# Fitting a nanobody to an acidic and aromatic surface

How does a binder cover hydrophobic side chains when charged ones, which are costly to strip of water, lie close by? That is the problem at this site on a bacterial virulence factor domain-containing protein, where tyrosines, valines and a leucine share a surface with aspartates.

Target sequence, possibly one domain of the protein: MAVYQVLYWRDIPAQVRVFGGSSGGRRPLSRPMPDWFQQEIDRVAMRDGLTGTDAYLDEWQWSGKQEWPGEEEEVEAVAEAVLKQLEDGYDRG

Starting nanobody: QLQLVESGGGLVQAGGSMRLSCAASRNVRRLIMGWHRQAPGKQRELVAKIVTIVPFYADSVKGRFTISRDNTKNTVYLQMNSLKVEDTAVYYCAARDYGRPWGYWGQGTQVTVSS

A model of the two together, with the target as the first chain:
């Protein structure tokens, strides 16, 4: 059973980390979202005057741990699937 | 135009469970969906939201409530377990675009938890 978390800035995902189910003590696999997500974070932070402030840093948060509902348990495949779902569900405008 | 319709509310005893549903009039897979509640004499508060596939919860409901979505049915759910009298409120389904405030609201469904 694979478990993952998503690093958010506000409601914008930036990174996924995936924990292997049966391998206690291993570091999680981390993968960034495609670059345009960080560009979107930068755009919003500049728009709202947060760049270079503590308020910008305060918006970073990890989600709670989520169980991957599919049958795939290989951490690289799970990370790829989560990244795809996050990108596909994000409204680029 | 997006319409949201809640269902599933009612009377339940403390310690019990209840599942709320929110039917959307169109596809909502790219919207942030959430549940808010308003208890008598209190301000409306966010209970849970789901951002794509990732849920977030108010501290008062963590571990007891679960938000989920079924995009094939354009429906969002709130599973409420271990209910307390303090959970008594009108529950509202809501939706918003990324980077925007909550702009779409249902009419609400009453949840009453009796001791």
């Amino acid at each position: 059973m694979a478990v993952y978390q998503v690093l958010y800035w506000r409601d914008i995902p930036a990174q996924v980390r995936v924990f292997g189910g049966s391998s206690g003590g291993r570091r999680p696999l981390s993968r960034p979202m495609p670059d345009w997500f960080q560009q979107e974070i930068d755009r919003v932070a500049m728009r709202d005057g947060l760049t270079g402030t503590d308020a910008y840093l305060d918006e970073w948060q990890w989600s709670g741990k989520q169980e991957w509902p599919g049958e795939e348990e290989e951490v690289e495949a799970v990370a790829e699937a989560v990244l795809k779902q996050l990108e596909d569900g994000y409204d680029r405008g | 135009q997006l319409q949201l319709v809640e269902s599933g509310g009612g009377l339940v005893q403390a310690g019990g469970s209840m599942r709320l549903s929110c039917a959307a009039s169109r596809n909502v897979r790219r919207l942030i969906m959430g549940w808010h509640r308003q208890a008598p004499g209190k301000q409306r508060e966010l209970v849970a939201k789901i951002v794509t596939i990732v849920p977030f919860y108010a501290d008062s409901v963590k571990g007891r409530f679960t938000i989920s979505r079924d995009n094939t049915k354009n429906t969002v759910y709130l599973q409420m377990n271990s209910l307390k009298v303090e959970d008594t409120a009108v529950y509202y389904c809501a939706a918003r675009d990324y980077g925007r405030p909550w702009g779409y609201w249902g009419q609400g469904t009453q949840v009453t938890v009796s001791s």

Each step makes one or more swaps in the running best, initially this nanobody. Residues are numbered sequentially along each chain, not by an antibody scheme. All structures and binding effects are computed, and only experiments could confirm them.

## Arg29His/Arg96Asn

What happens when the binder trades arginines in CDR1 and CDR3 for histidine and asparagine? The pair is predicted to be very harmful. Arg29 hydrogen-bonds to the backbone of target Asp88, and Arg96 forms a salt bridge with target Asp11. The variant has no reliable placement, plausibly because shorter, largely neutral side chains cannot replace those links.

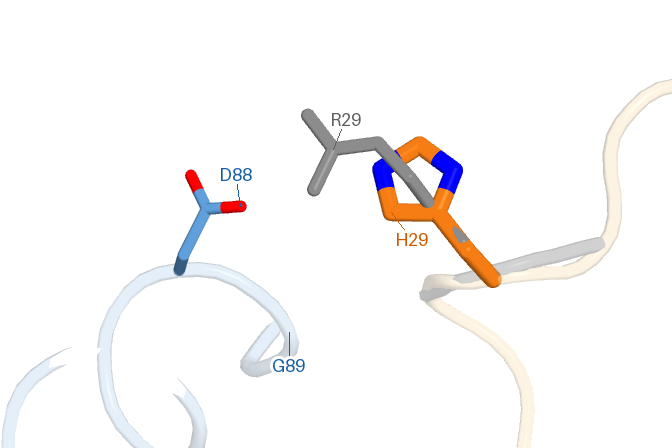
Arg29His overlaid on the earlier pose, with the old side chain gray, the new one orange, and target Asp88 and Gly89 blue. Each close-up shows one of several predicted models, with close polar atoms joined by dashes; the text counts only contacts that most of the models share.

## Val54Trp/Phe56Ile

Can CDR2 gain an aromatic side chain at one position and lose one at another? This is predicted to be highly harmful. Val54 rests on the target's strand residues Val6 and Tyr8, and Phe56 on its Tyr8 and Ser63. No clear binding mode remains; crowding by tryptophan or a gap beside isoleucine could be responsible.

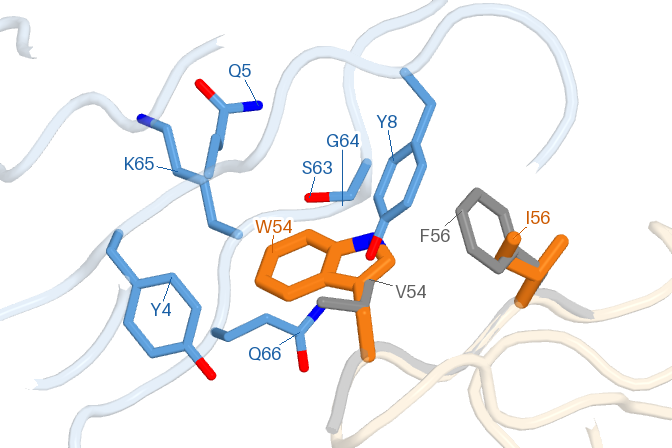
Val54Trp/Phe56Ile overlaid on the earlier pose near target Tyr4, Tyr8, Ser63 and Gln66.

## Phe56Val

What if only Phe56 changes, to valine? The swap is predicted to be very harmful by itself. Valine probably cannot cover target Tyr8 and Ser63 as the broad ring does, and the complex becomes uncertain.

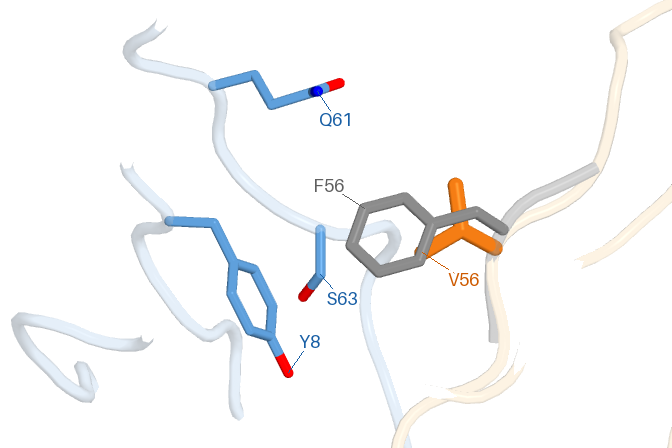
Phe56Val beside target Tyr8, Gln61 and Ser63.

## Arg30Tyr

How does tyrosine fare at CDR1 position 30? A strongly harmful effect is predicted. Arg30 hydrogen-bonds to the target's Asp88 backbone and lies against its Gly89 and Asp91. Tyrosine yields no dependable fit, suggesting that this acidic patch prefers a flexible, positive donor.

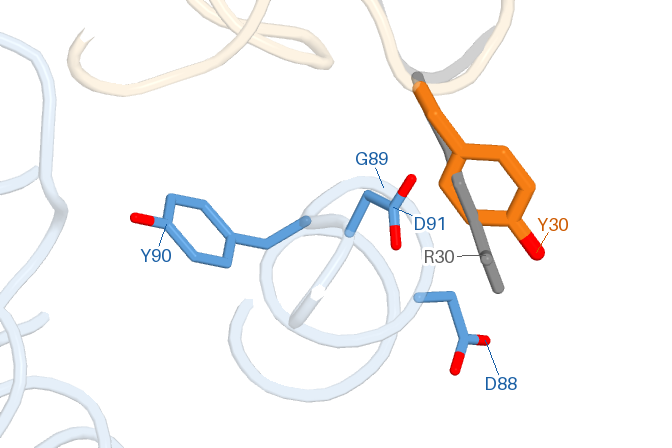
Arg30Tyr beside target Asp88, Gly89, Tyr90 and Asp91.

## Val51Asn/Val54Met

What comes of replacing two CDR2 valines with asparagine and methionine? Together they are predicted to be very harmful. Both valines touch target Tyr8, and the variant cannot be placed with confidence. A polar amide or a longer chain may disturb that compact packing.

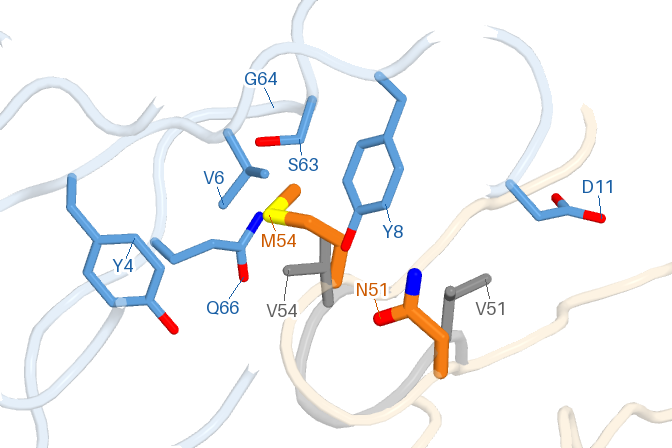
Val51Asn/Val54Met overlaid on the earlier pose near target Val6, Tyr8 and Asp11.

## Lys49Arg/Val54Phe

Does CDR2 benefit from larger side chains of similar character? This step is predicted to be severely harmful. Lys49 pairs with target Asp11, a salt bridge arginine could in principle keep, yet no convincing complex emerges. Phenylalanine may be too bulky against target Val6 and Tyr8, though neither swap is tested alone.

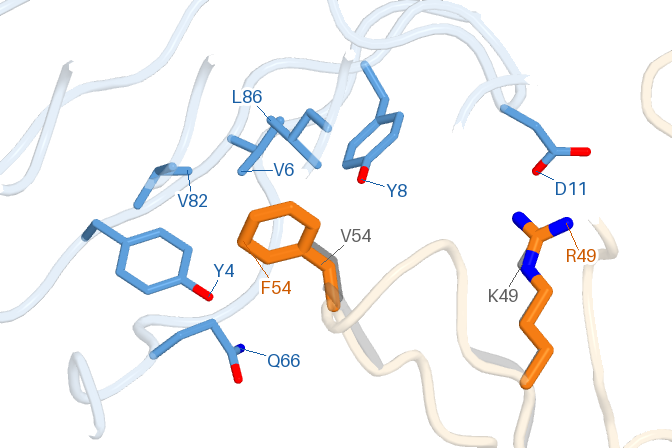
Lys49Arg/Val54Phe overlaid on the earlier pose near target Val6, Tyr8 and Asp11.

## Tyr98Phe

How much does one hydroxyl in CDR3 matter? Removing it is predicted to be very helpful, and Phe98 enters the running best. Both rings lie against target Asp11 and Tyr90, so the contacts alone do not explain the gain. Phenylalanine may avoid the cost of burying a hydroxyl without a good partner.

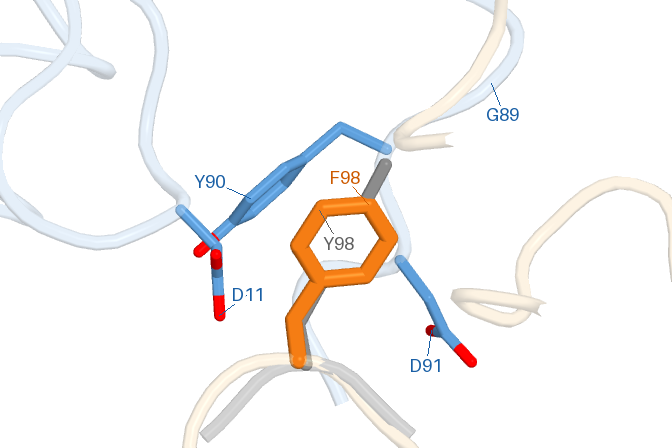
Tyr98Phe beside target Asp11, Gly89, Tyr90 and Asp91.

## Phe98Met

Would methionine serve at the same position? It is predicted to be highly harmful. With the ring gone from target Asp11 and Tyr90, the binder has no settled position. A flat, rigid face seems to matter beyond hydrophobicity alone.

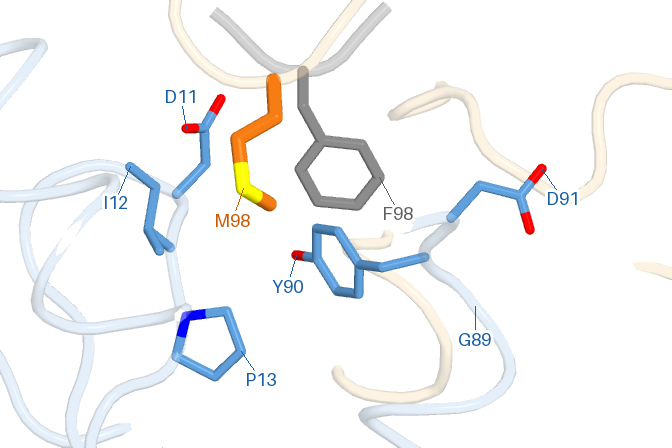
Phe98Met beside target Asp11, Pro13 and Tyr90.

## Thr52Ser/Phe56Asp

What do smaller, more polar residues do in CDR2? These two are predicted to be very harmful. Thr52 touches the target's helix at Leu86 and Gly89, while Phe56 covers its Tyr8, Gln61 and Ser63. The new contacts are uncertain, but serine removes a methyl group and aspartate brings negative charge toward an acidic target.

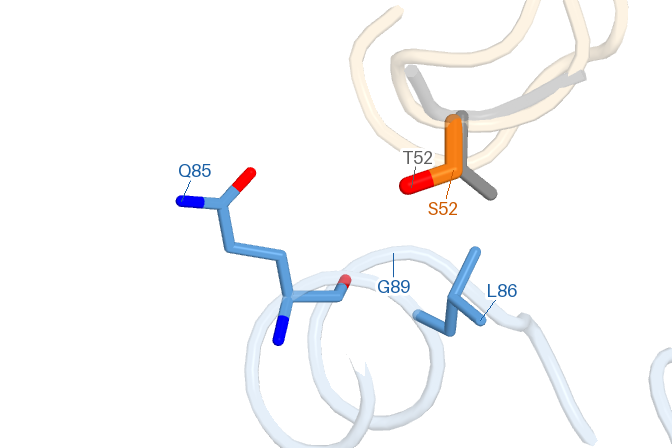
Thr52Ser overlaid on the earlier pose near target Gln85, Leu86 and Gly89.

## Arg29Lys/Val51Ile

What follows from conservative swaps in CDR1 and CDR2? The pair is predicted to be helpful, and both are carried forward. Lys29 rests against target Asp88 in place of arginine's hydrogen bond. Ile51 reaches target Asp11 as well as Tyr8, which valine alone of the two touches in the preceding design, perhaps filling space better.

Elsewhere, the binder's Gly99 gains a backbone hydrogen bond to target Asp11, its Lys49 loses the salt bridge to that residue, and its Thr52 leaves target Gly89. Neither swap can be credited separately.

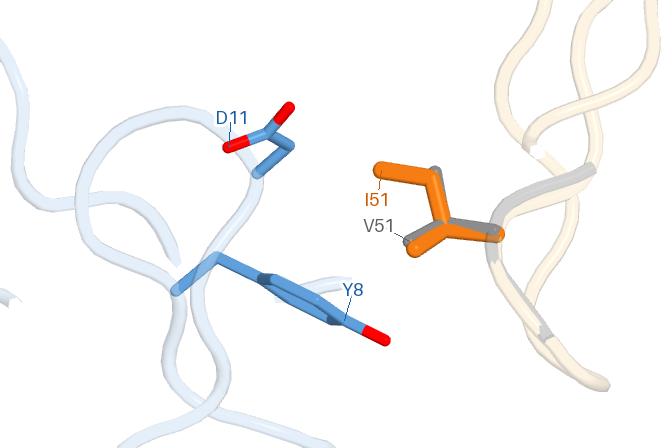
Val51Ile beside target Tyr8 and Asp11.

## Phe56Tyr/Gly99Leu

How do an added hydroxyl in CDR2 and an added side chain in CDR3 fare? The prediction is a very harmful change, with no trustworthy pose. The hydroxyl could disturb Phe56's packing against target Tyr8 and Ser63, or leucine could upset Gly99's backbone bond to target Asp11.

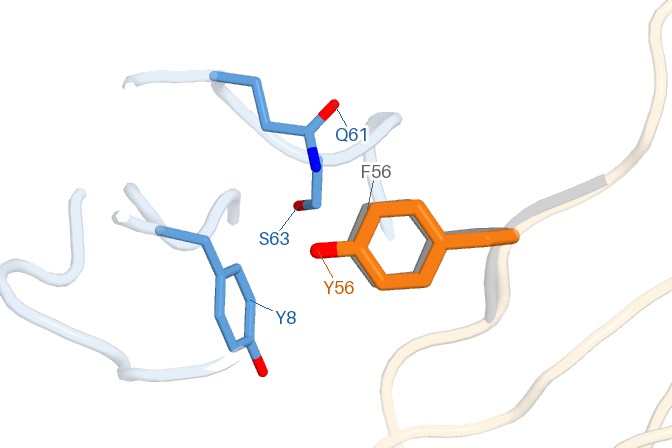
Phe56Tyr overlaid on the earlier pose near target Tyr8, Gln61 and Ser63.

## Arg30Phe/Ile51Leu

What if CDR1 takes a phenylalanine and CDR2 a leucine? The combination is predicted to be strongly harmful. In the running best, Arg30 meets target Gly89 and Asp91, and Ile51 meets target Tyr8 and Asp11. The variant's arrangement is unresolved, echoing the earlier ring at position 30, although leucine's different branching may contribute.

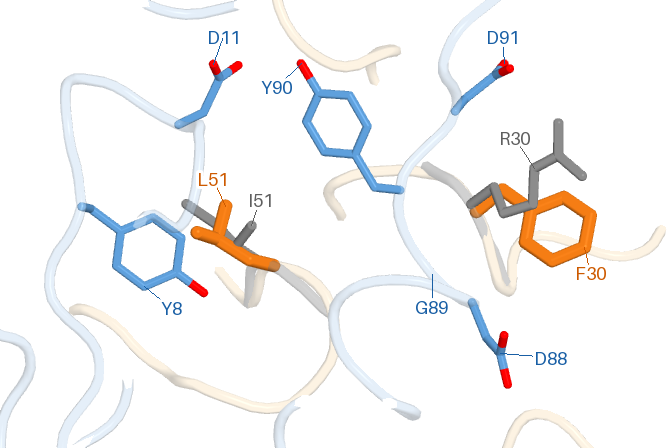
Arg30Phe/Ile51Leu overlaid on the earlier pose near target Tyr8, Asp11, Gly89 and Asp91.

## Ile53Val

Does trimming one carbon from CDR2 make a difference? It is predicted to be very harmful. Ile53 spans Tyr4 on a target strand and Gln85 on a target helix. Valine gives no assured fit and may be too short to bridge them.

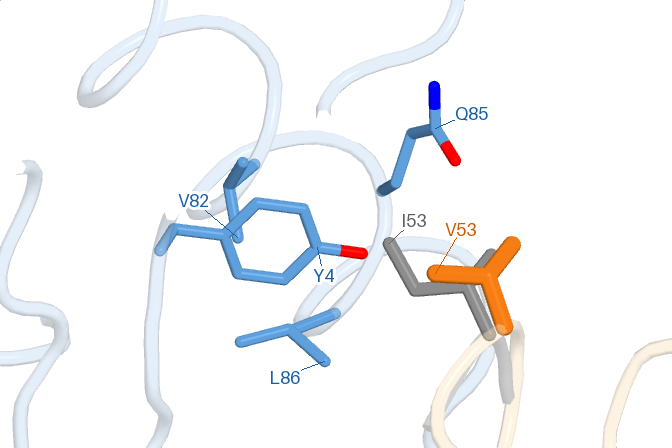
Ile53Val overlaid on the earlier pose near target Tyr4, Val82, Gln85 and Leu86.

## Arg30Gln/Arg96Tyr

Can neutral hydrogen-bonding residues stand in for two binder arginines? The exchange is predicted to be severely harmful, leaving the interface undefined. Tyrosine cannot reproduce Arg96's salt bridge to target Asp11, and glutamine removes Arg30's charge beside target Asp91. Either loss could account for the result.

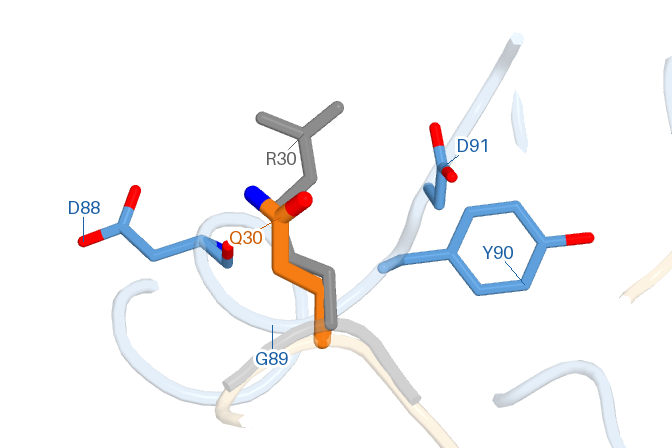
Arg30Gln overlaid on the earlier pose near target Asp88, Gly89 and Asp91.

## Val28Ile/Pro55His

What do isoleucine in CDR1 and histidine in CDR2 bring? They are predicted to be helpful, and both join the running best. Binder position 28 makes no lasting target contact in either form. Where Pro55 simply touches target Gln66, His55 forms a backbone hydrogen bond to it. The binder's Ile53 gains one too, and its Phe98 reaches target Asp91. Replacing proline frees a backbone NH, a plausible explanation, though Ile28 may act indirectly.

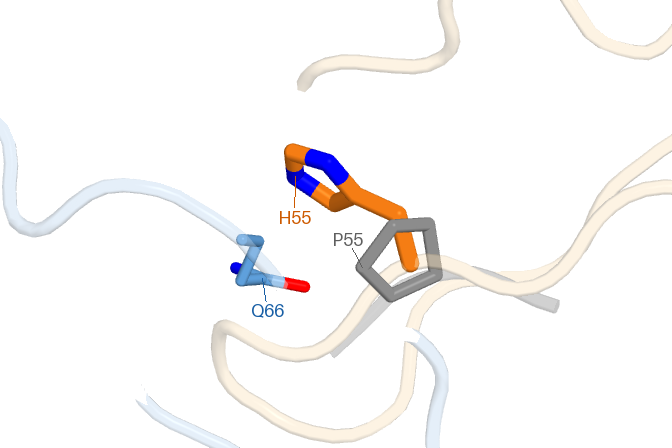
Pro55His beside target Gln66.

## Thr52His/Arg96Asn

How does the binder respond to histidine at 52 and asparagine at 96? A very harmful effect is predicted, and no credible pose results. Histidine may crowd target Leu86, where Thr52 sits, while asparagine gives up Arg96's charge pairing with target Asp11.

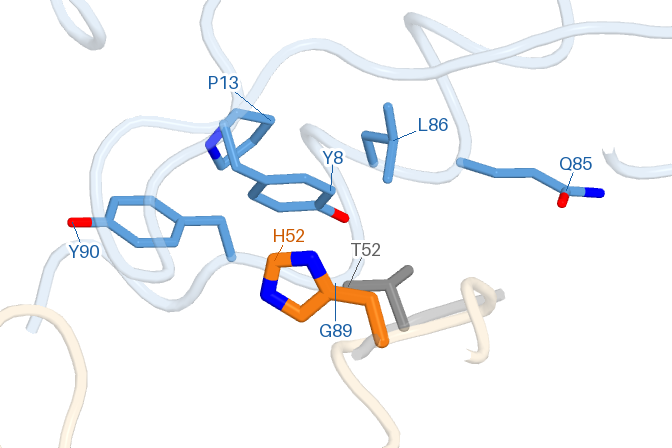
Thr52His beside target Gln85, Leu86, Gly89 and Tyr90.

## His55Pro/Gly99Leu

What if proline returns to CDR2 while leucine enters CDR3? This is predicted to be harmless but no real gain, so the running best stands. Leu99 keeps the backbone bond to target Asp11 and adds packing against the target's Arg10, Asp11 and Ile12. Meanwhile, binder positions 53 and 55 lose their hydrogen bonds to target Gln66, Ile51 leaves target Asp11, and Phe98 leaves target Asp91.

Gains and losses may cancel. Leucine's acceptance here also hints that tyrosine is the problem in Phe56Tyr/Gly99Leu.

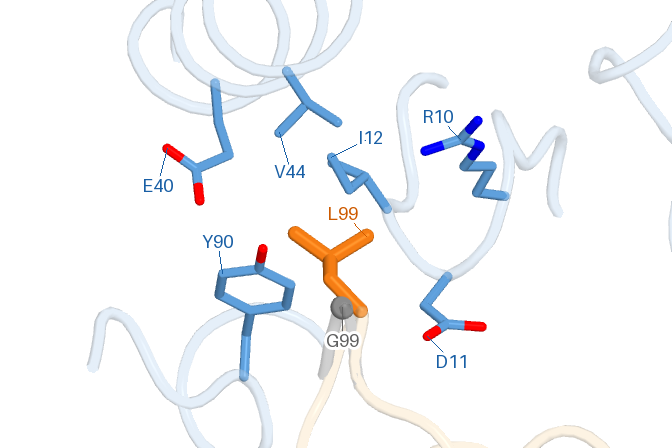
Gly99Leu beside target Arg10, Asp11 and Ile12.

## Arg96Ser/Gly99Pro

What is the effect of serine and proline in CDR3? The pair is predicted to be highly harmful. Arg96 and Gly99 both bond to target Asp11, but serine lacks the charge and proline lacks the backbone NH. That probably explains why no well-defined complex remains.

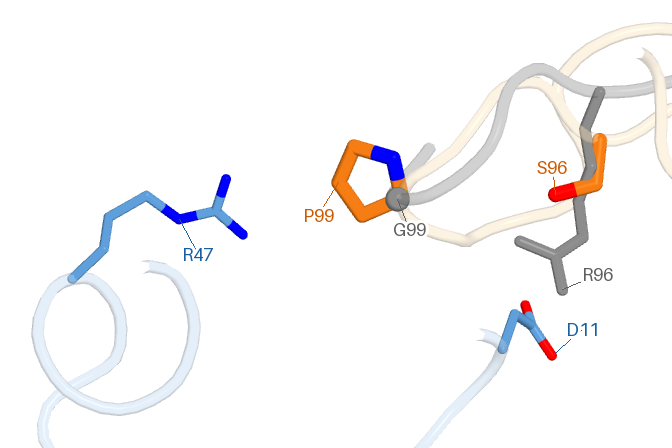
Arg96Ser/Gly99Pro with target Asp11 and Arg47.

## Val28Ile/Arg29Lys/Val51Ile/Pro55His/Tyr98Phe

The best design overall carries these five swaps. It is predicted to be far better than the start, with a confidently modelled interface.

Final nanobody: QLQLVESGGGLVQAGGSMRLSCAASRNIKRLIMGWHRQAPGKQRELVAKIITIVHFYADSVKGRFTISRDNTKNTVYLQMNSLKVEDTAVYYCAARDFGRPWGYWGQGTQVTVSS

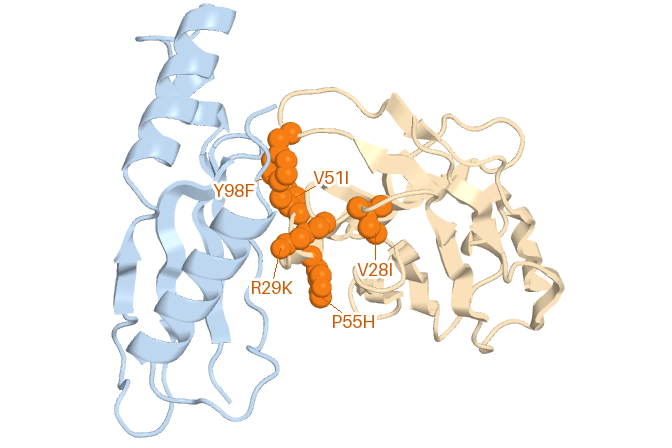
The final complex, with the target pale blue, the binder pale orange and side chains that differ from the start as orange spheres.

What does this target want from a binder? Along its strands and helix, the predictions favor closely sized CDR2 side chains: isoleucine at 51 and 53, threonine at 52, valine at 54 and phenylalanine at 56. Single swaps support 53 and 56 most directly. Backbone hydrogen bonds to target Gln66, seen with His55, also appear useful.

Around the target's aspartates, the predictions favor binder arginines at 30 and 96, a phenylalanine ring at 98 and a free backbone NH at 99, with lysine acceptable at 29. They argue against neutralizing those arginines, shrinking 53 or 56, losing the ring or restoring the hydroxyl at 98 and, on evidence from paired swaps only, enlarging 54.